# Substitutions in a minibinder against a DUF2442 domain-containing protein

The target is a DUF2442 domain-containing protein from Eubacteriales.

Target sequence: MFYKVKEVQPLPAYHLLIRFVTGEYKQYHVAPLFEKWDIFKTLSSVKGLFEQVKVDAGGYGISWNDDIDLSCNELWENGTPIEPATADDLRTMQAACEEYAQSETVNHNGIN

Starting binder sequence: MTKKEIISFIRFLYKSSLMKLSSVKKMFKKIAKKNNLELEVSEEELDKIFDKMEENGIDEYYELQ

The two are predicted to dock like this:
């Protein structure tokens, strides 16, 4: 059985907020994988890569690039269940952090 | 490798690699070529095995074999 992913959101410290098609939420900590699999170390060594995560076609997994992915069943079996209200708080906090970080990066002198 | 052995090895790769099934398919084909594994299934039959695993679930398909 495939516990398909509907949404993924990167969180600080290499955590992921995962929403499954069943409506359940889980938080998954990726950093422990850096010690087990050299390929996952790229997520910490390449700036911005961790935040590029996307849900794969059909929800069978999530990918950062063609070489680095996690299966939906790994996320389901080893993720930590979280309450919908907690998931909403995490999404709100992460969106606020991204908006703040983006305003810092676009703070250039005006052009024309 | 017999069909049953191939299915068992794919299941092992899926569980150990943490990767999605389409990535496991690519990895299996690379391993088979690199190690000159003689597969007792055609390329079409191999693709059908992966399709059935995707359709039915990996453990579910494995248990039926």
């Amino acid at each position: 059985m495939f516990y398909k992913v509907k949404e993924v959101q990167p969180l600080p410290a290499y955590h992921l907020l995962i929403r499954f098609v069943t409506g359940e939420y889980k938080q998954y900590h990726v950093a422990p994988l850096f010690e087990k699999w050299d390929i996952f170390k790229t997520l910490s060594s390449v700036k911005g890569l961790f935040e590029q995560v996307k849900v794969d076609a059909g929800g069978y997994g999530i990918s950062w690039n063609d070489d680095i992915d996690l299966s939906c069943n790994e996320l389901w079996e080893n993720g930590t269940p979280i309450e919908p209200a907690t998931a909403d708080d995490l999404r709100t906090m992460q969106a606020a952090c991204e908006e703040y970080a983006q305003s810092e990066t676009v703070n250039h002198n005006g052009i024309n | 490798m017999t069909k049953k052995e191939i299915i068992s090895f794919i299941r092992f790769l899926y569980k150990s690699s943490l990767m999605k099934l389409s990535s496991v398919k690519k990895m299996f084909k690379k391993i088979a070529k690199k190690n000159n594994l003689e597969l007792e299934v055609s390329e079409e039959e191999l693709d059908k095995i992966f399709d059935k695993m995707e359709e039915n679930g990996i453990d579910e398909y494995y248990e039926l074999q």

All structures and binding changes here come from a model's prediction of each variant's interface, not from measurement.

## K20→A + E54→Q

With K20→A + E54→Q, predicted affinity falls relative to the starting binder, which remains the template. In the template, loop residue K20 forms a salt bridge with target D56 and a hydrogen bond with target S63, while its backbone bonds to target D69. Binder E54, in helix 3, rests against target Y60. The model cannot place the mutant reliably, so the cost cannot be traced to either substitution.

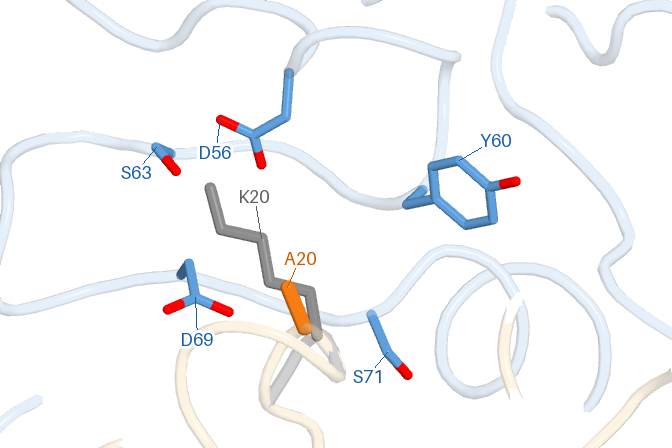
K20→A overlaid on the template's pose near target D56, S63 and D69, with the old side chain gray, the new one orange and target residues blue. Here and below, any dashes link polar atoms that lie close in one sampled model; the text counts only contacts that most of the models share.

## Y14→F + S16→K

The Y14→F + S16→K mutant is less likely to bind, by the model. Both positions lie in helix 1, where Y14 leans on target S71 and N73, and S16 grazes target W37. Phenylalanine keeps the ring but drops its hydroxyl, and lysine adds length and charge. Either could be unwelcome, but there is no dependable pose to tell them apart.

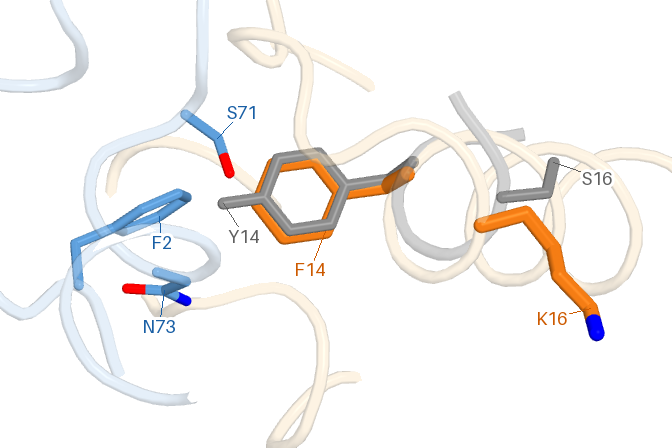
Y14→F + S16→K laid onto the template's pose, with target F2, S71 and N73.

## E54→N + E60→Q

Predicted affinity drops with E54→N + E60→Q. In the template, binder E54 meets target Y60, and binder E60, in helix 4, touches target M1 and hydrogen-bonds to its backbone. Both substitutions turn an acid into a neutral amide, and asparagine is also shorter. Lost charge or reach may matter, although the mutant's contacts are uncertain.

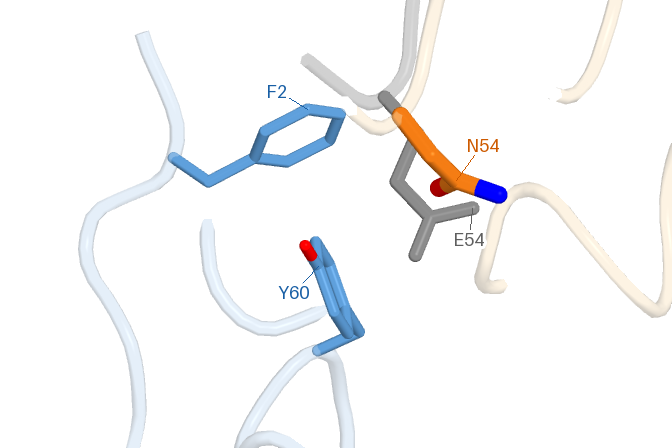
E54→N beside target F2 and Y60.

## Y14→Q + S16→N + S23→W

Combining Y14→Q + S16→N + S23→W lowers predicted affinity and leaves no trustworthy pose. Binder S23, in helix 2, hydrogen-bonds to target D69 in the template, and a bulky tryptophan is unlikely to reproduce that geometry. The mutant also gives up the ring lying against target S71 and N73 and enlarges the residue near target W37, so there are several possible causes.

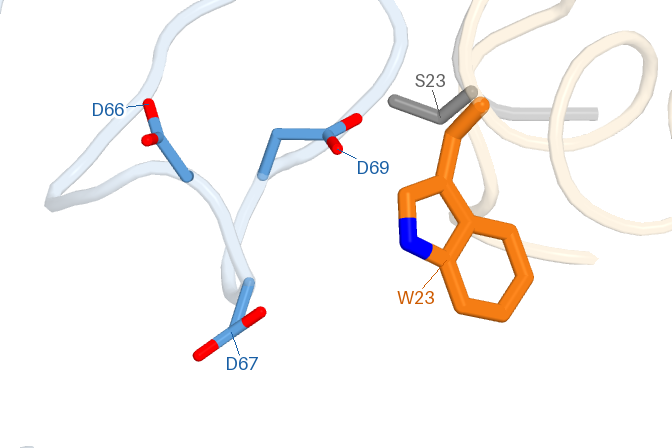
S23→W superimposed on the template's pose, near target D66, D67 and D69.

## M19→L + S23→H

By the model, M19→L + S23→H makes binding less likely. The template's loop residue M19 lies against target D69, the same aspartate that accepts a hydrogen bond from binder S23. A branched leucine and a histidine ring might crowd this spot, though the mutant's placement is too uncertain to show it.

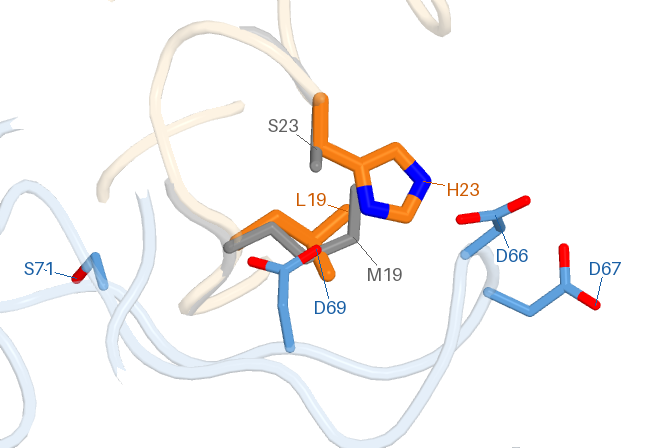
M19→L + S23→H on the template's pose, with target D66, D67, D69 and S71.

## Y14→R + M19→Q + E54→L

Predicted affinity falls for Y14→R + M19→Q + E54→L. The replaced residues touch separate parts of the target: Y14 meets S71 and N73, M19 meets D69, and E54 meets Y60. The first two positions become more polar and the third hydrophobic. Without a credible pose, this says little about any one substitution.

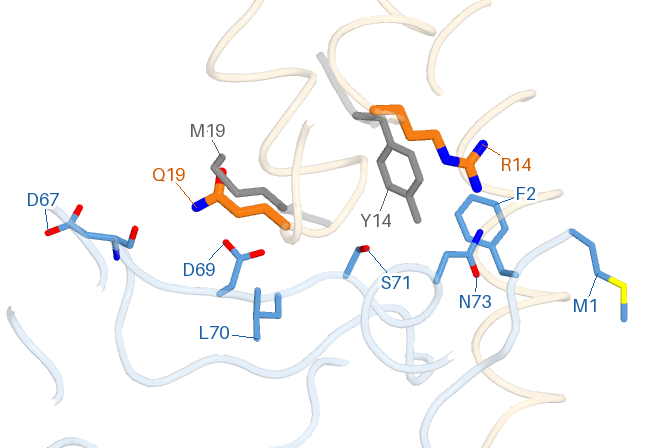
Y14→R + M19→Q overlaid on the template's pose, near target D69, S71 and N73.

## L18→G + E54→M

L18→G + E54→M leaves predicted affinity about level, and the template is kept. In the loop, binder L18 nestles against target L33, L70 and E74. Glycine gives up that packing but keeps the backbone-to-backbone hydrogen bond with target S71. In helix 3, M54 holds no lasting contact with target Y60 or anything else on the target.

Other contacts shift too. Binder S17 and M27 now reach target W37, binder M19 moves from target D69 to F40, and binder K20 loses its bond to target S63. The new contacts with aromatic rings may offset the losses.

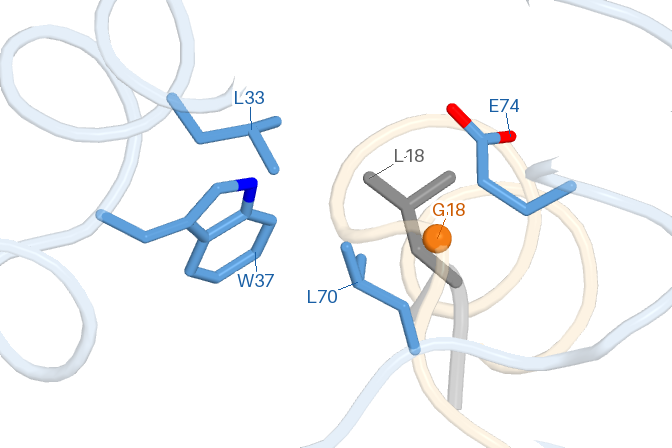
L18→G among target L33, W37, L70 and E74.

## Y14→W + L21→W + E60→D

The model rates Y14→W + L21→W + E60→D as less likely to bind. Large indole rings replace Y14, beside target S71 and N73, and helix 2 residue L21, which only brushes target F2. Aspartate keeps the charge of binder E60 but has less reach toward the backbone of target M1. Crowding or a lost hydrogen bond is plausible, but no reliable pose confirms either.

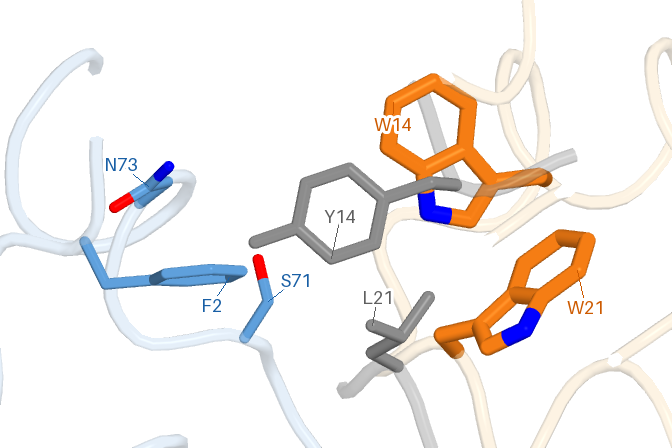
Y14→W + L21→W with target F2, S71 and N73.

## L18→A + M19→Y

With L18→A + M19→Y, predicted affinity declines and the binder's position becomes uncertain. Alanine trims the side chain that meets target L33, L70 and E74, while tyrosine puts a rigid, hydroxyl-bearing ring where methionine meets target D69. Since glycine at 18 is tolerated in another pairing, lost bulk alone is an incomplete explanation.

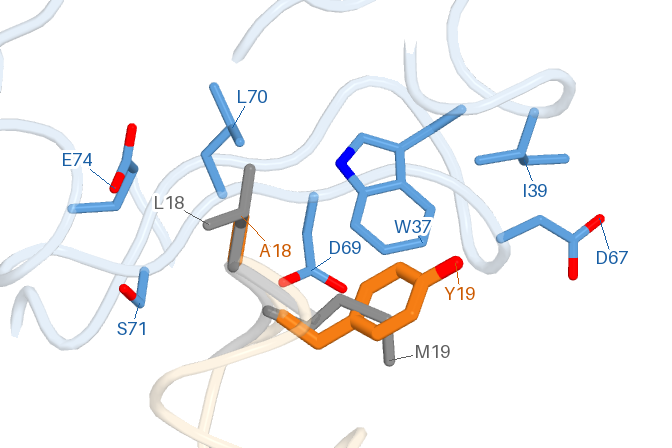
L18→A + M19→Y laid onto the template's pose, near target W37, I39, D69, L70 and E74.

## S17→T + L18→P + E54→Q

Predicted affinity rises sharply with S17→T + L18→P + E54→Q, and this mutant becomes the template. Where S17 has no stable partner, T17 rests on target W37. P18 keeps the contacts with target L70 and E74 and the backbone bond to S71, and trades target L33 for W37 and F40. Binder Q54 stays against target Y60, and binder K20 gains contact with target S71.

Proline restricts the backbone and fits well against aromatic faces, and threonine adds a methyl group. Together they may seat a firmer loop on the target's rings, although no substitution is tested alone.

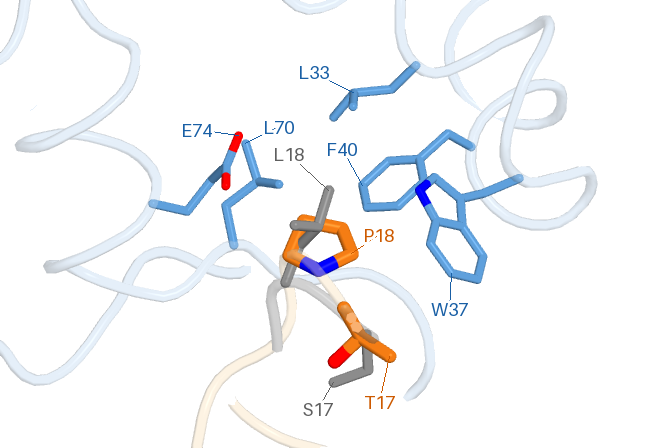
S17→T + L18→P with target L33, W37, F40, L70 and E74.

## P18→R + K20→N + S23→F

P18→R + K20→N + S23→F is far less likely to bind, by the model. A long, charged arginine replaces the proline lying on target W37 and F40. Asparagine cannot form lysine's salt bridge with target D56, and phenylalanine has no hydroxyl for target D69. With no convincing pose, these possible costs cannot be separated.

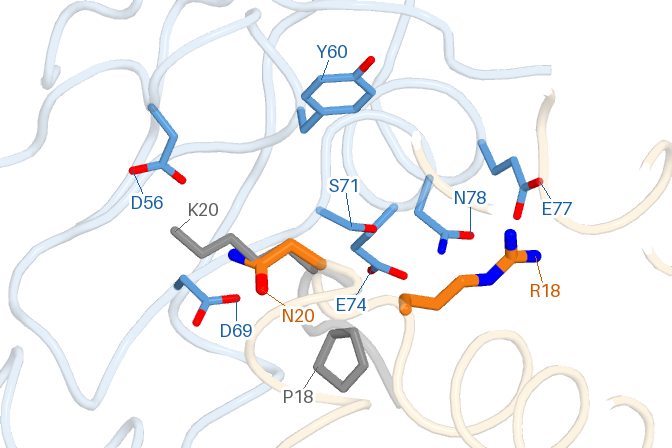
P18→R + K20→N on the template's pose, near target D56, D69, S71 and E74.

## K20→A + Q54→L

K20→A + Q54→L raises predicted affinity, and both substitutions pass into the template. A20 loses the salt bridge with target D56 and the bond to S63, but still touches target D69 and S71 and keeps its backbone bond to D69. L54 remains against target Y60 and adds a backbone hydrogen bond to it.

The salt bridge thus appears dispensable here, and leucine may suit the tyrosine ring better than glutamine does. A20 and L54 each appear in an earlier mutant with lower predicted affinity, which shows why one poor combination should not rule out its parts.

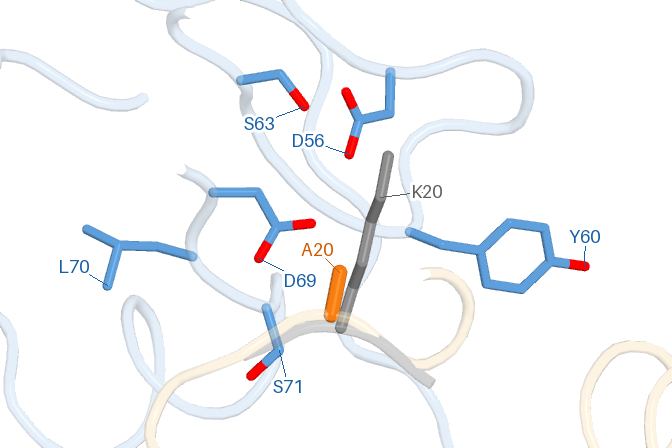
K20→A beside target D56, S63, D69 and S71.

## M19→F + F28→L

By the model, M19→F + F28→L is more likely to bind, so it becomes the template. M19 only skims target I39, D69 and S71, whereas F19 settles against target W37, I39 and F40, a hydrophobic patch well suited to a phenyl ring. Binder L21 and L54 also gain packing against target F2. Position 28, in helix 2, makes no persistent target contact before or after. F19 is therefore the likelier contributor, though L28 could act indirectly.

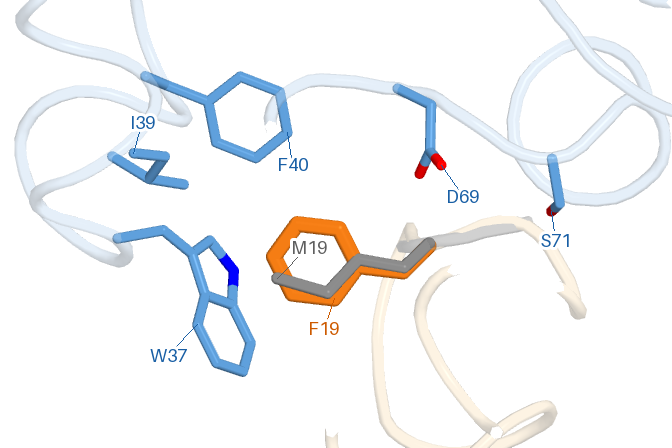
M19→F with target W37, I39, F40, D69 and S71.

## L54→Q + D59→N

Predicted affinity falls steeply with L54→Q + D59→N. Q54 still touches target Y60, but loses the backbone bond to it and the contact with target F2. Binder E60 also loses its bond to the backbone of target M1. Position 59, in helix 4, has no regular target partner in either form. This suggests that a nonpolar residue at 54 better joins the two target rings, though removing the charge at 59 may contribute.

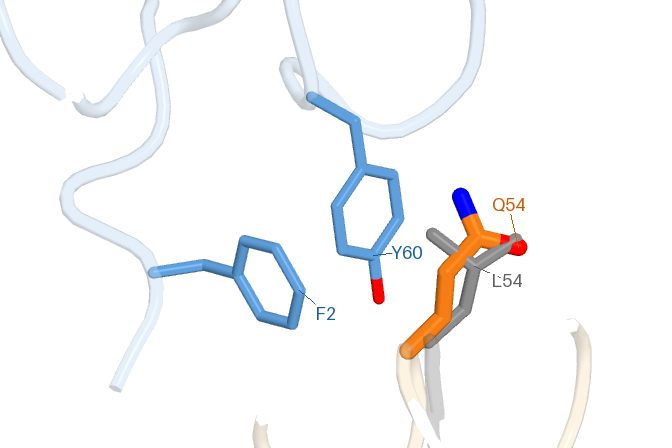
L54→Q next to target F2 and Y60.

## T17→D + F19→K

The model finds T17→D + F19→K much less likely to bind and cannot settle on a pose. In the template, T17 contacts target W37, and F19 contacts target W37, I39 and F40. Both replacements are charged, and the cost of stripping water from them against a nonpolar surface is a reasonable explanation.

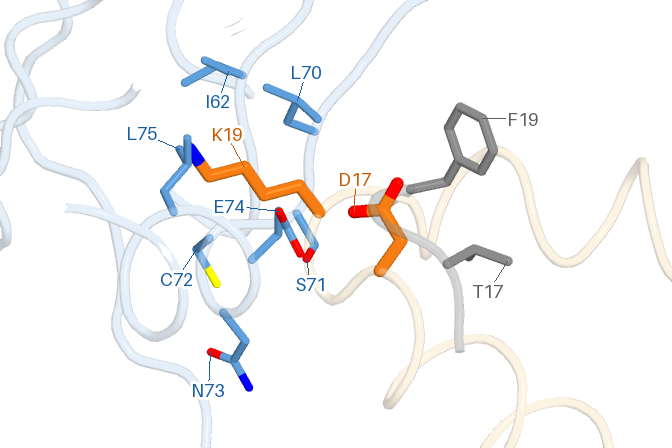
T17→D + F19→K overlaid on the template's pose, with target L70, S71, N73 and E74.

## P18→G + F19→M + A20→K

A large drop in predicted affinity follows P18→G + F19→M + A20→K. G18 still bonds to target S71 through its backbone but loses proline's packing, and M19 makes only glancing contacts. K20 recovers its links to target D56 and S63, and binder Y14 gains a hydrogen bond to target S71. Meanwhile, the bonds from binder K26 to the target D66 backbone and from binder L54 to target Y60 disappear. The added polar contacts apparently cannot make up for these losses and a more flexible loop.

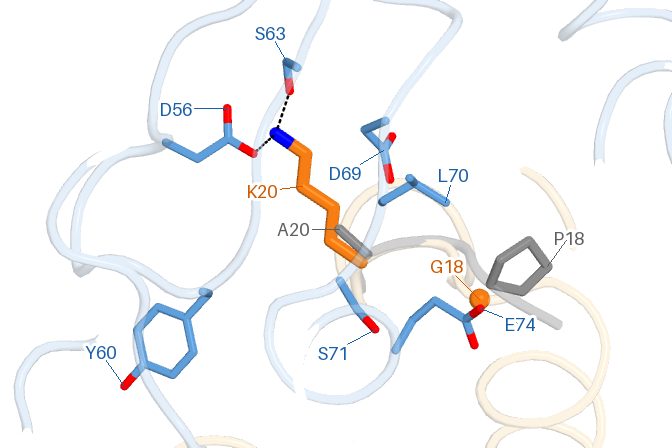
P18→G + A20→K among target D56, S63, D69, L70, S71 and E74.

## A20→V + G57→A

A20→V + G57→A makes binding far less likely, by the model. A20 sits against target D69 and S71, and G57, in the loop before helix 4, lightly touches target M1 and F2. Lysine fits at 20, so valine's branching near the backbone is a likelier problem than its size. Glycine at 57 may also allow a turn that alanine resists. The mutant's pose is too doubtful to check either idea.

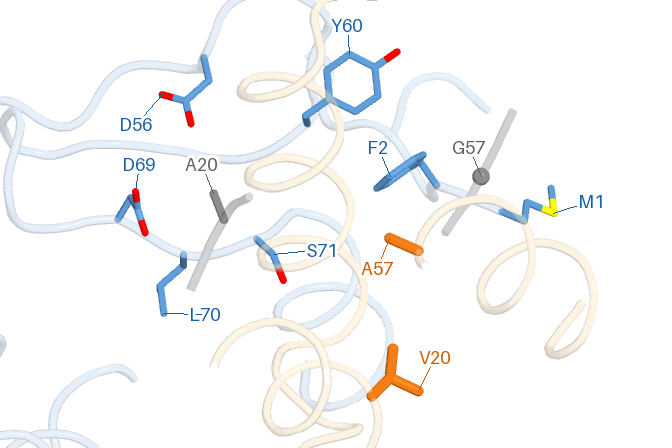
A20→V + G57→A laid onto the template's pose, near target M1, F2, D69 and S71.

## L21→N + S23→T + K26→I

Predicted affinity plunges with L21→N + S23→T + K26→I, all in helix 2. In the template, L21 lies against target F2, S23 bonds to target D69, and K26 bonds to the backbone of target D66. Asparagine is a poorer nonpolar partner, threonine adds a branch beside the hydroxyl, and the isoleucine side chain cannot donate a hydrogen bond. Any of these might matter, and the model offers no firm placement.

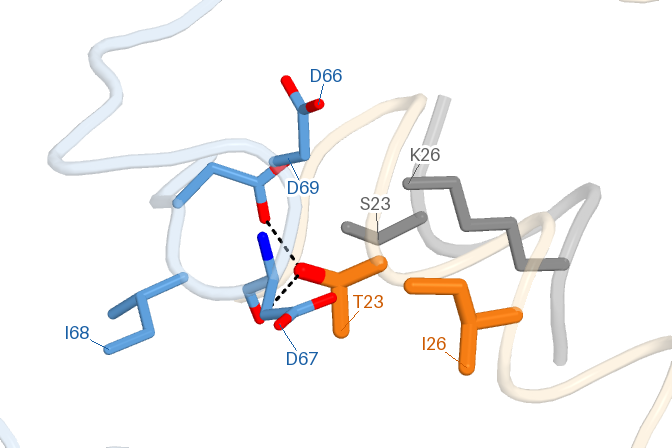
S23→T + K26→I on the template's pose, with target D66, D67, I68 and D69.

## A20→S + K26→G

With A20→S + K26→G, predicted affinity falls and the template stands. S20 keeps the backbone bond to target D69 and adds a side-chain bond to it, but loses alanine's packing against target D69 and S71. G26 drops the bond to the target D66 backbone and may loosen helix 2. The extra hydrogen bond seems too little to compensate.

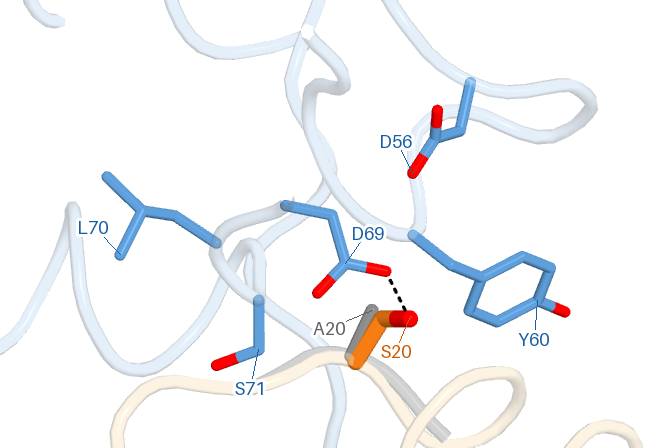
A20→S beside target D56, Y60, D69, L70 and S71.

## What this target wants from a binder

The best design is the template formed at M19→F + F28→L. It carries S17→T + L18→P + M19→F + K20→A + F28→L + E54→L, with a confidently modelled interface and predicted affinity far above that of the starting binder.

Final sequence: MTKKEIISFIRFLYKSTPFALSSVKKMLKKIAKKNNLELEVSEEELDKIFDKMLENGIDEYYELQ

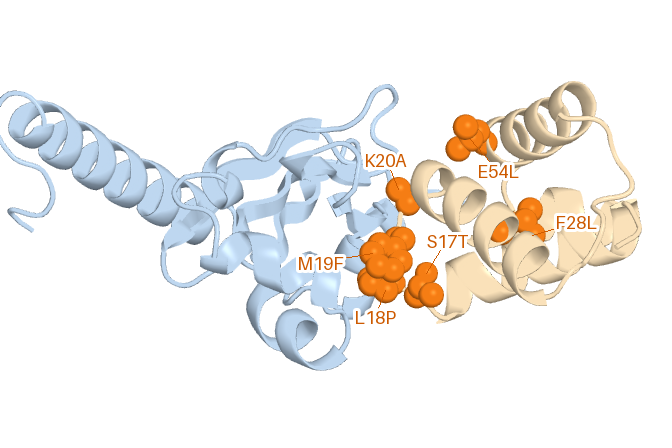
The whole final complex, with the target pale blue, the binder pale orange and side chains that differ from the start as orange spheres.

The predictions favor a largely nonpolar loop at binder positions 17 to 20. Threonine at 17, proline at 18 and phenylalanine at 19 together cover target W37, I39 and F40. The backbones of 18 and 20 hydrogen-bond to S71 and D69 in the target's strand, and alanine suffices at 20 without a salt bridge.

They also favor aliphatic side chains at a second patch, where binder L21, L54 and I58 gather on target F2 and L54 meets target Y60. Around these patches, the best design keeps Y14 against target S71 and N73, a small hydroxyl at 23 for target D69, and K26 and E60 for the backbones of target D66 and M1.

The predictions disfavor mutants with charges at 17 to 19, bulky rings at 23, valine at 20 paired with alanine at 57, or polar replacements for the leucines at 21 and 54. Because every mutant combines substitutions, these preferences are inferences, best supported where the modelled contacts change along with the outcome.